# Minibinder mutants against ribonuclease P protein component 4

The target is ribonuclease P protein component 4 from Methanosarcinales.

Target sequence: MRRKNKKEWIREMAHKRIRLLFKLAEESFEKAPRLSNRYVQLAKKISMRHRIRMPRALKRRICKECGTFLVPGSNCRIRIRNDRILTTCLECGMIMRIPF

Starting binder sequence: DDEDEDDDKAEAKNELLEEALEVLIEMFEDMLEEIEDIDDESRERIYEGYKQELIESFREYAKENGVNKDKELKKFIKKFLKVYKKFLKRLKQ

This is the structural model for those sequences.
């Protein structure tokens, strides 16, 4: 019989909390974008506090500079250039480069 | 021998569930500290989502540690729900 230890449980719950917060951020963006920013900043705090690696797909939805929840076509601009995806945060101008 | 072994197993289960309940409550209280600046309605939405995830993860943790019956978990889930209700009242003040 395999036993899950306490540390694994806390980390798994932290992952679930992070995913829930991004879901809430997506749901709140149109009516309360400020709350969306707070949700993803809280998710980032949880990731750091529990020393877990946030999935890249979620990490790319947070502006590295100002912490804004990035919604393509609304508050960020996506361009493809050579072998990279360039995401520009329209709130602060930060350009994030993501390889394919 | 069998009676002593059964008592030891029951005691170990209870201790595991008590420790798990403490962790569950601590995780919930940490969330309260982290979202104190968010408005009351948004905080309730977060807590409701977290409540369901925490209860499910507690069941999963217990199951993976040999506690498979919901009956054994019921009193601990009730204890967590009392803590949740208390915090929910504080959010509305």
């Amino acid at each position: 019989m395999r036993r899950k230890n306490k540390k694994e449980w806390i980390r798994e719950m932290a992952h679930k909390r992070i995913r829930l917060l991004f879901k809430l951020a997506e749901e709140s963006f149109e009516k309360a974008p400020r709350l969306s920013n707070r949700y993803v900043q809280l998710a980032k705090k949880i990731s750091m506090r529990h020393r877990i690696r946030m999935p890249r797909a979620l990490k790319r939805r947070i502006c590295k500079e100002c912490g804004t929840f990035l919604v393509p076509g609304s508050n960020c601009r996506i361009r493809i250039r050579n072998d990279r995806i360039l995401t520009t945060c329209l709130e602060c101008g930060m350009i994030m480069r993501i390889p394919f | 021998d069998d009676e002593d072994e059964d008592d030891d197993k029951a005691e170990a289960k209870n201790e595991l569930l008590e420790e798990a309940l403490e962790v569950l409550i601590e995780m919930f209280e940490d969330m309260l500290e982290e979202i104190e600046d968010i408005d009351d309605e948004s905080r309730e939405r977060i807590y409701e989502g977290y409540k369901q995830e925490l209860i499910e993860s507690f069941r999963e943790y217990a199951k993976e540690n040999g506690v498979n019956k919901d009956k054994e978990l019921k009193k601990f889930i009730k204890k967590f729900l009392k803590v949740y209700k208390k915090f929910l009242k504080r959010l509305k003040q």

All structures and binding effects here are computed predictions, not measurements.

## Y61R

Binder Y61, in helix 2, rests against target K4, K6 and W9. The Y61R mutant is predicted to bind far more strongly than the starting design and becomes the baseline. R61 still touches W9 and adds a salt bridge to target E12, while binder L16 and E19 also reach W9. Arginine probably fits because its long stem can lie along the ring while its tip meets the acid.

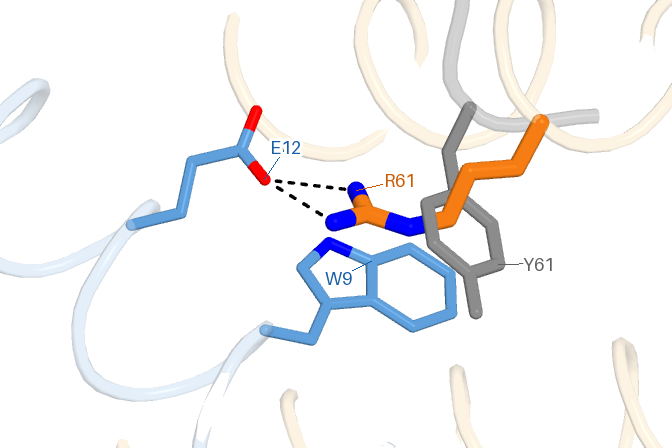
Y61R by target W9 and E12, with the old binder overlaid on the new pose, the old side chain gray, the new one orange and target residues blue. Only one of the repeated predictions is pictured each time, with dashes for its possible hydrogen bonds; a bond that most other predictions lack is treated as absent in the text.

## S57A

Binder S57, in helix 2, hydrogen-bonds to target W9. Predicted binding deteriorates after S57A, so serine stays. A57 touches target M13 instead, and binder L16 and E19 lose W9. The missing hydroxyl may have helped position the tryptophan.

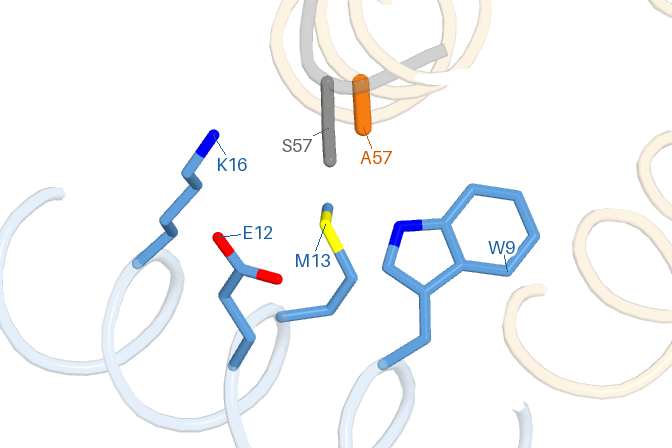
S57A with target W9, E12, M13 and K16.

## Y50M/R61S

Binder Y50, in helix 2, lies against target R17 and L20, while R61 engages W9 and E12. With Y50M/R61S, binding drops sharply, per model, and both changes are discarded. M50 keeps the same neighbors and S61 still touches W9, but the E12 bridge disappears. That loss is a plausible cause, though losing the tyrosine ring could also matter.

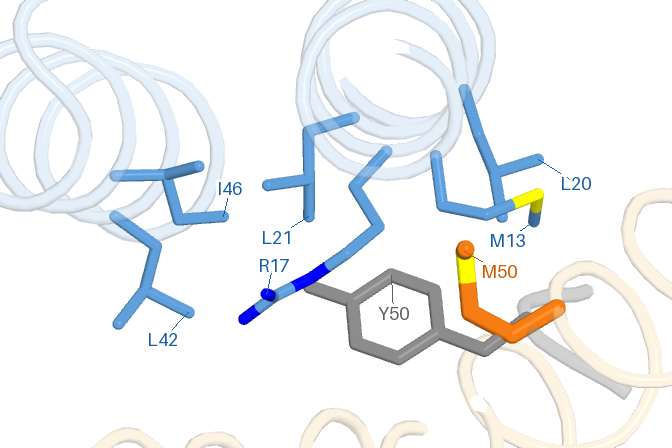
Y50M with target M13, R17, L20, L21, L42 and I46.

## I38F

Binder I38, in the loop between helices 1 and 2, touches target R38. The I38F mutant is predicted to bind more strongly and becomes the baseline. F38 reaches target L35, R38, Y39 and L42, so the larger ring likely covers this mostly hydrophobic patch better.

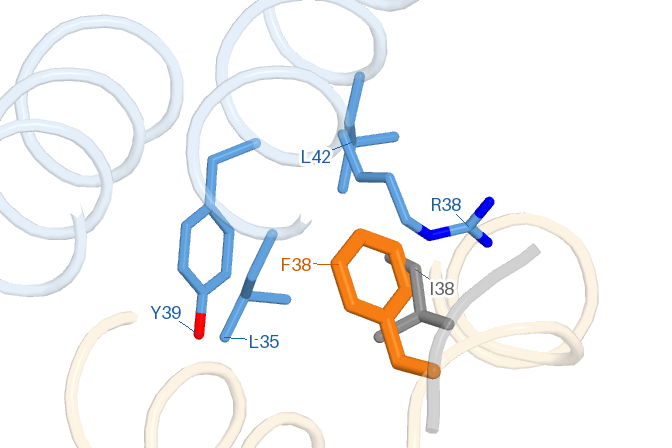
I38F with target L35, R38, Y39 and L42.

## F58L

Binder F58, in helix 2, sits against target W9. Modelled binding remains comparable after F58L, and the baseline keeps phenylalanine. L58 also contacts W9, suggesting that a nonpolar side chain suffices without being aromatic.

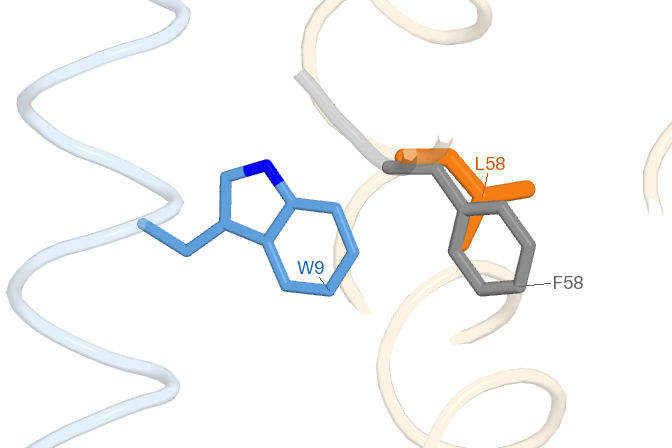
F58L beside target W9.

## D30E/S42D

Binder D30, in helix 1, forms a salt bridge with target R49; S42, in helix 2, only grazes target L35 and Y39. With D30E/S42D, binding holds steady, per model, and neither change is kept. The longer E30 bridges to target R17 and R49 and hydrogen-bonds to H50, while D42 meets L35. An acid beside leucine might offset a gain at position 30, but the effects are not separated.

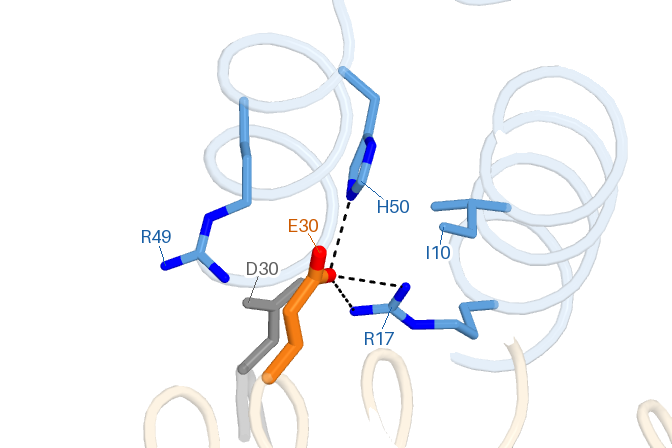
D30E with target I10, R17, R49 and H50.

## Y50P

This change replaces the binder tyrosine lying on target R17 and L20. The Y50P mutant is predicted to bind far less strongly than the baseline and is dropped. P50 touches the same residues, so the contacts explain little. Proline lacks a backbone amide hydrogen and probably disturbs helix 2.

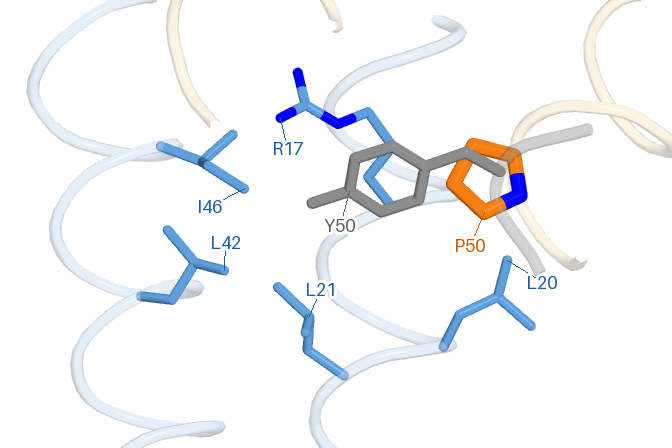
Y50P with target R17, L20, L21, L42 and I46.

## E60D

Binder E60, in helix 2, sits near another acid, target E12. Computed binding is essentially unchanged after E60D, which is not retained. The shorter D60 has no consistent target partner, and binder S57 gains a hydrogen bond to E12. Any repulsion from E60 seems to cost little.

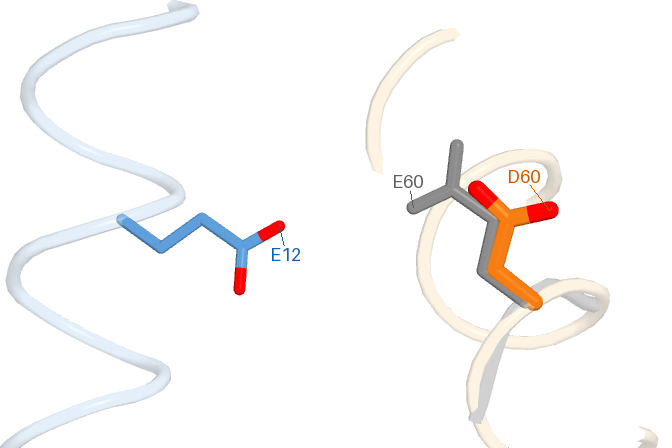
E60D near target E12.

## Y50M/E53I/R61A

In binder helix 2, Y50 contacts target R17 and L20, E53 touches K16, and R61 engages W9 and E12. With Y50M/E53I/R61A, binding stays level, per model, and the baseline stands. M50 makes only marginal contact and A61 keeps W9 without the E12 bridge, but I53 spreads across target M13, K16, R17 and L20. Since Y50M/R61S fared much worse, I53 may be compensating, although alanine may also suit the helix better than serine.

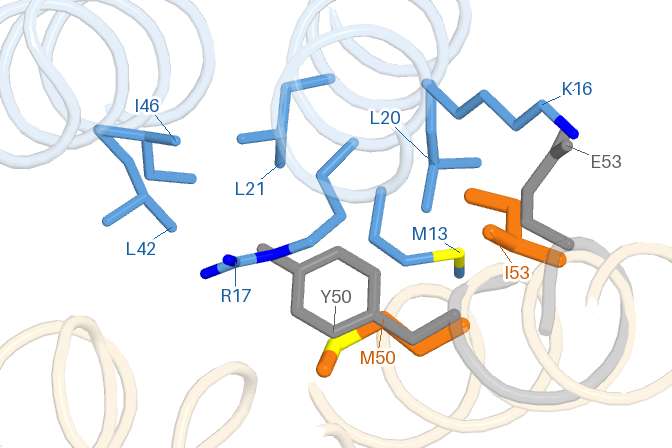
E53I and Y50M with target M13, K16, R17, L20, L21, L42 and I46.

## S42Y/R45H

Binder S42 skims target L35 and Y39, and nearby R45 forms a salt bridge with target E27. The S42Y/R45H mutant is expected to bind less strongly than the baseline and is set aside. Y42 meets target L35 and H45 meets L24, but the E27 bridge goes and binder F38 loses target L42. Either the lost charge pair or crowding of F38 could be responsible.

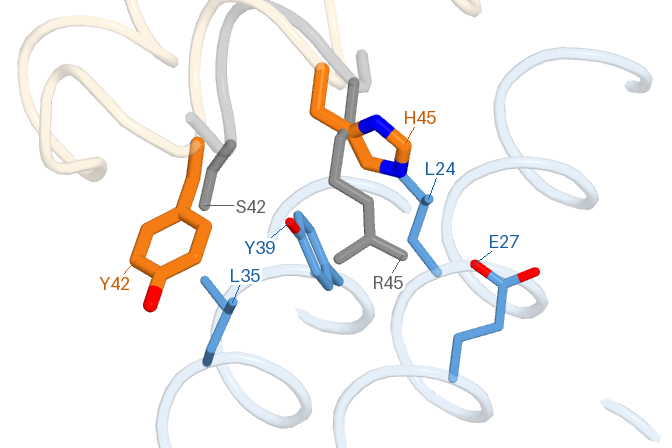
R45H and S42Y with target L24, E27, L35 and Y39.

## D30V/Y50E

Binder D30 pairs with target R49, and Y50 leans on target R17 and L20. Predicted binding remains comparable after D30V/Y50E, and neither change is carried forward. V30 contacts R49 and hydrogen-bonds to it through the backbone, while E50 forms a salt bridge with R17. That charge pair may replace what the tyrosine ring supplied.

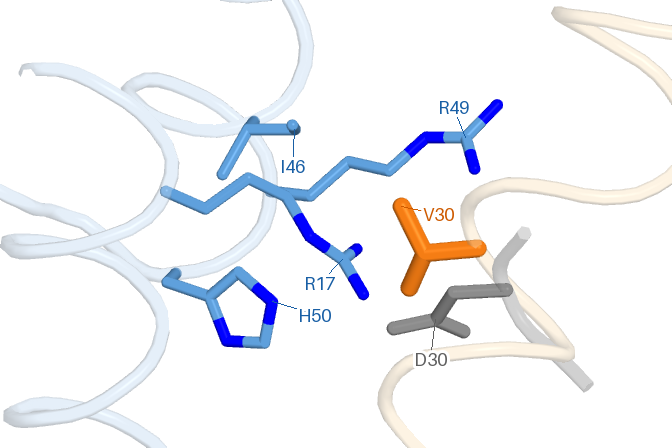
D30V with target R17, I46, R49 and H50.

## Y50K

Lysine replaces binder Y50, the neighbor of target R17 and L20. With Y50K, binding falls steeply, per model, so tyrosine stays. The mutant has no reliable predicted placement, so its contacts cannot be read. Repulsion from R17 is a reasonable guess, given that glutamate was tolerated here.

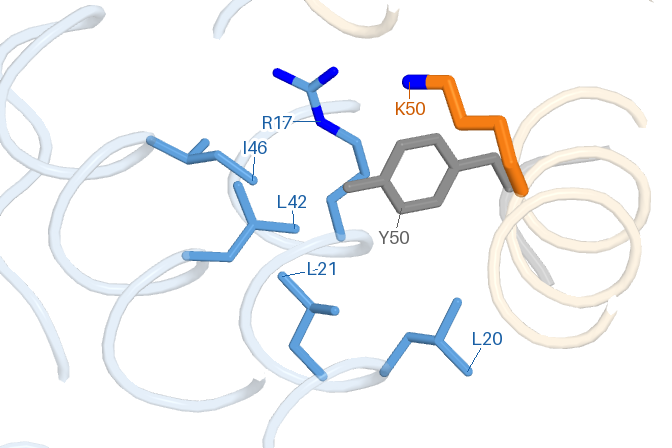
Y50K with target R17, L20, L21, L42 and I46.

## E34D/Y50E

Binder E34, in helix 1, bridges to target R17 and R49 and touches L42; Y50 covers R17 and L20. The E34D/Y50E mutant is predicted to bind about as strongly as the baseline, which stays. D34 keeps L42 and R49 but trades R17 for target K45, while E50 takes up R17. This basic surface seems to accept several arrangements of acids.

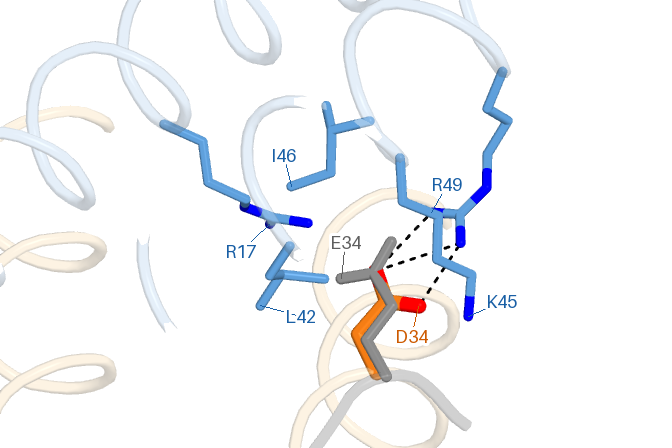
E34D with target R17, L42, K45, I46 and R49.

## E34L/F58V

Binder E34 pairs with target R17 and R49, and F58 adjoins target W9. Modelled binding is similar after E34L/F58V, and the pair is not adopted. L34 lies against target L42 and K45, V58 keeps W9, and binder E26 picks up target R17 and H50. The E34 bridges appear dispensable, perhaps because another acid steps in.

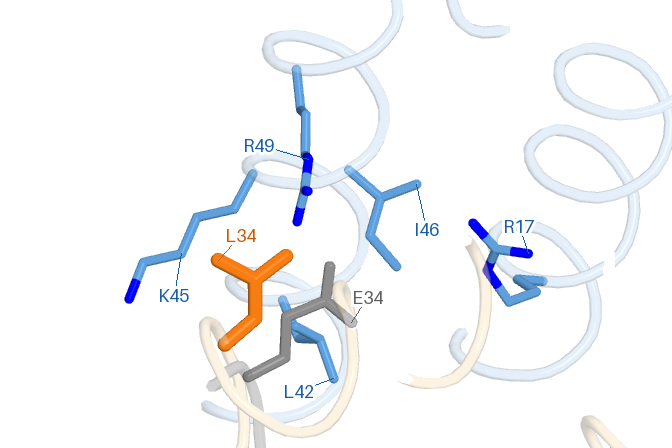
E34L with target R17, L42, K45, I46 and R49.

## E26M/G49Y

Binder E26, in helix 1, touches target I10, and G49, in helix 2, just brushes target L20. With E26M/G49Y, binding drops, per model, and both are discarded. M26 contacts target K6 and I10, and Y49 reaches L20 and L24. However, binder L16 and E19 lose W9 while L24 and M27 of the binder gain it, so the added bulk may shift helix 1 unfavorably.

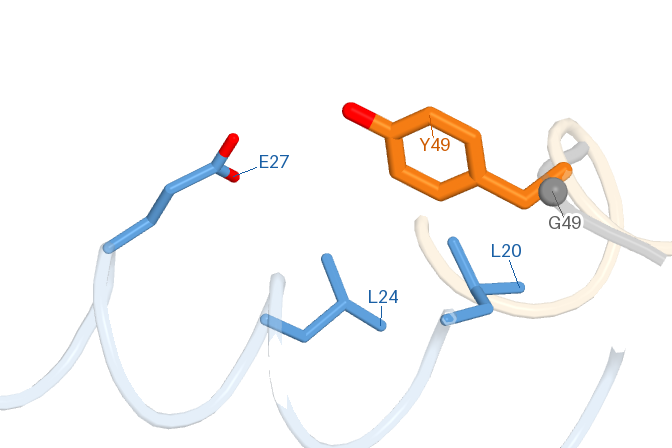
G49Y with target L20, L24 and E27.

## E19M/D30E

In binder helix 1, E19 touches target W9 and D30 pairs with target R49. The E19M/D30E mutant is predicted to bind more strongly and becomes the baseline. M19 lies across target N5, K6 and W9, E30 again links R17, R49 and H50, and binder E18 gains a bridge to target R2. Methionine plausibly suits the tryptophan better than an acid does. D30E brought no net gain alongside S42D, but neither change is tested alone.

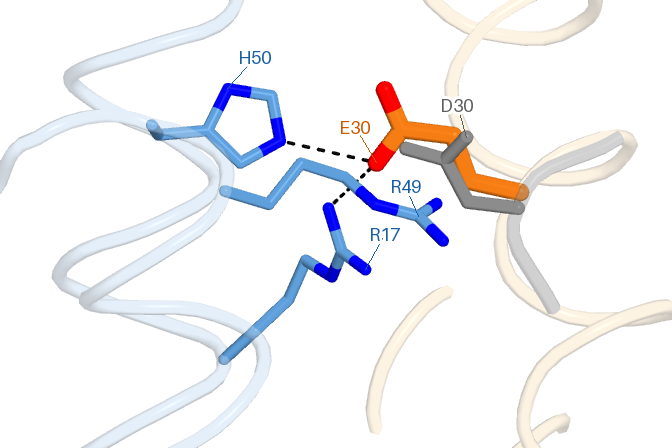
D30E with target R17, R49 and H50.

## R45K/L54M

In binder helix 2, R45 touches target L24 and bridges to E27, while L54 contacts target W9 and M13. Computed binding remains comparable after R45K/L54M, leaving the baseline in place. K45 keeps L24 without the bridge, and M54 keeps both partners. The E27 bridge thus seems optional, which makes it a weaker explanation for S42Y/R45H.

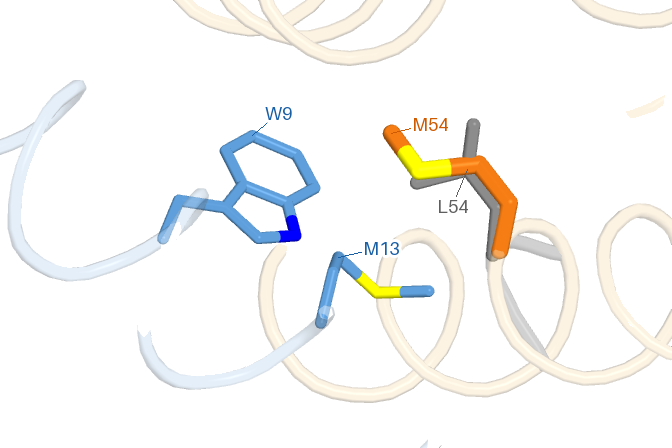
L54M with target W9 and M13.

## E53L/L54M/L81D

Binder E53 touches target K16, L54 meets W9 and M13, and L81, in helix 3, makes no lasting target contact. With E53L/L54M/L81D, binding rises, per model, and this mutant becomes the baseline. L53 spans target K16, R17 and L20, M54 retains its partners, and D81 stays off the interface. As with I53, a hydrophobic side chain probably suits L20 and the stems of the basic residues. That makes E53L the likeliest contributor, though it is not isolated.

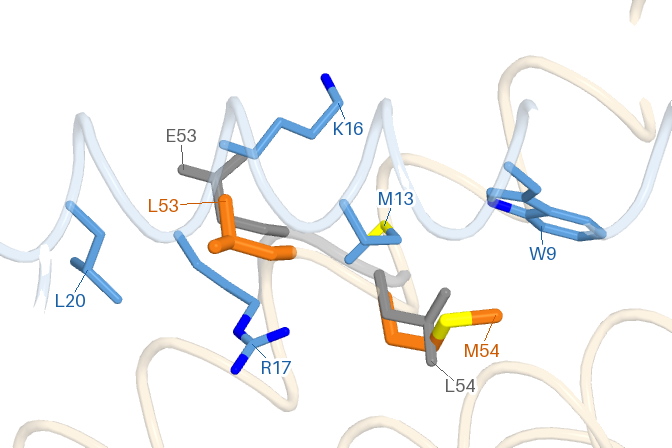
E53L and L54M with target W9, M13, K16, R17 and L20.

## The resulting design

The best design overall carries E19M/D30E/I38F/E53L/L54M/Y61R/L81D. It is predicted to bind far more strongly than the starting design, with a confidently modelled interface.

Final sequence: DDEDEDDDKAEAKNELLEMALEVLIEMFEEMLEEIEDFDDESRERIYEGYKQLMIESFRERAKENGVNKDKELKKFIKKFDKVYKKFLKRLKQ

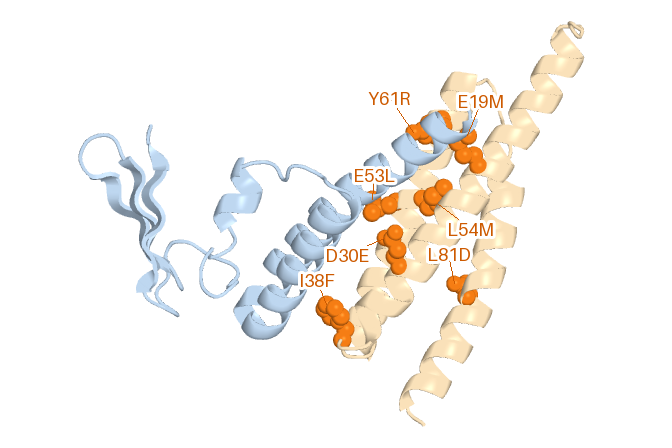
The final complex, with the target pale blue, the binder pale orange and side chains that differ from the start as orange spheres.

## What the target wants

The predictions favor surrounding target W9 with nonpolar side chains at binder positions 16, 19, 23, 54 and 58, plus a hydrogen bond from S57. Arginine at binder 61, touching W9 and pairing with target E12, gives the largest predicted gain from a single change. Phenylalanine at binder 38, covering target L35, R38, Y39 and L42, also helps on its own.

Around target K16, R17 and L20, the models favor tyrosine at binder 50 and probably a hydrophobic residue at 53; glutamate at 50 is tolerated in the combinations tried. Acids at binder 30 and 34 complement target R17 and R49, though either can be replaced in some combinations.

The predictions argue against proline or lysine at binder 50, alanine at 57, and the pairs Y50M/R61S, S42Y/R45H and E26M/G49Y. The last two show that larger side chains and new contacts need not improve predicted binding.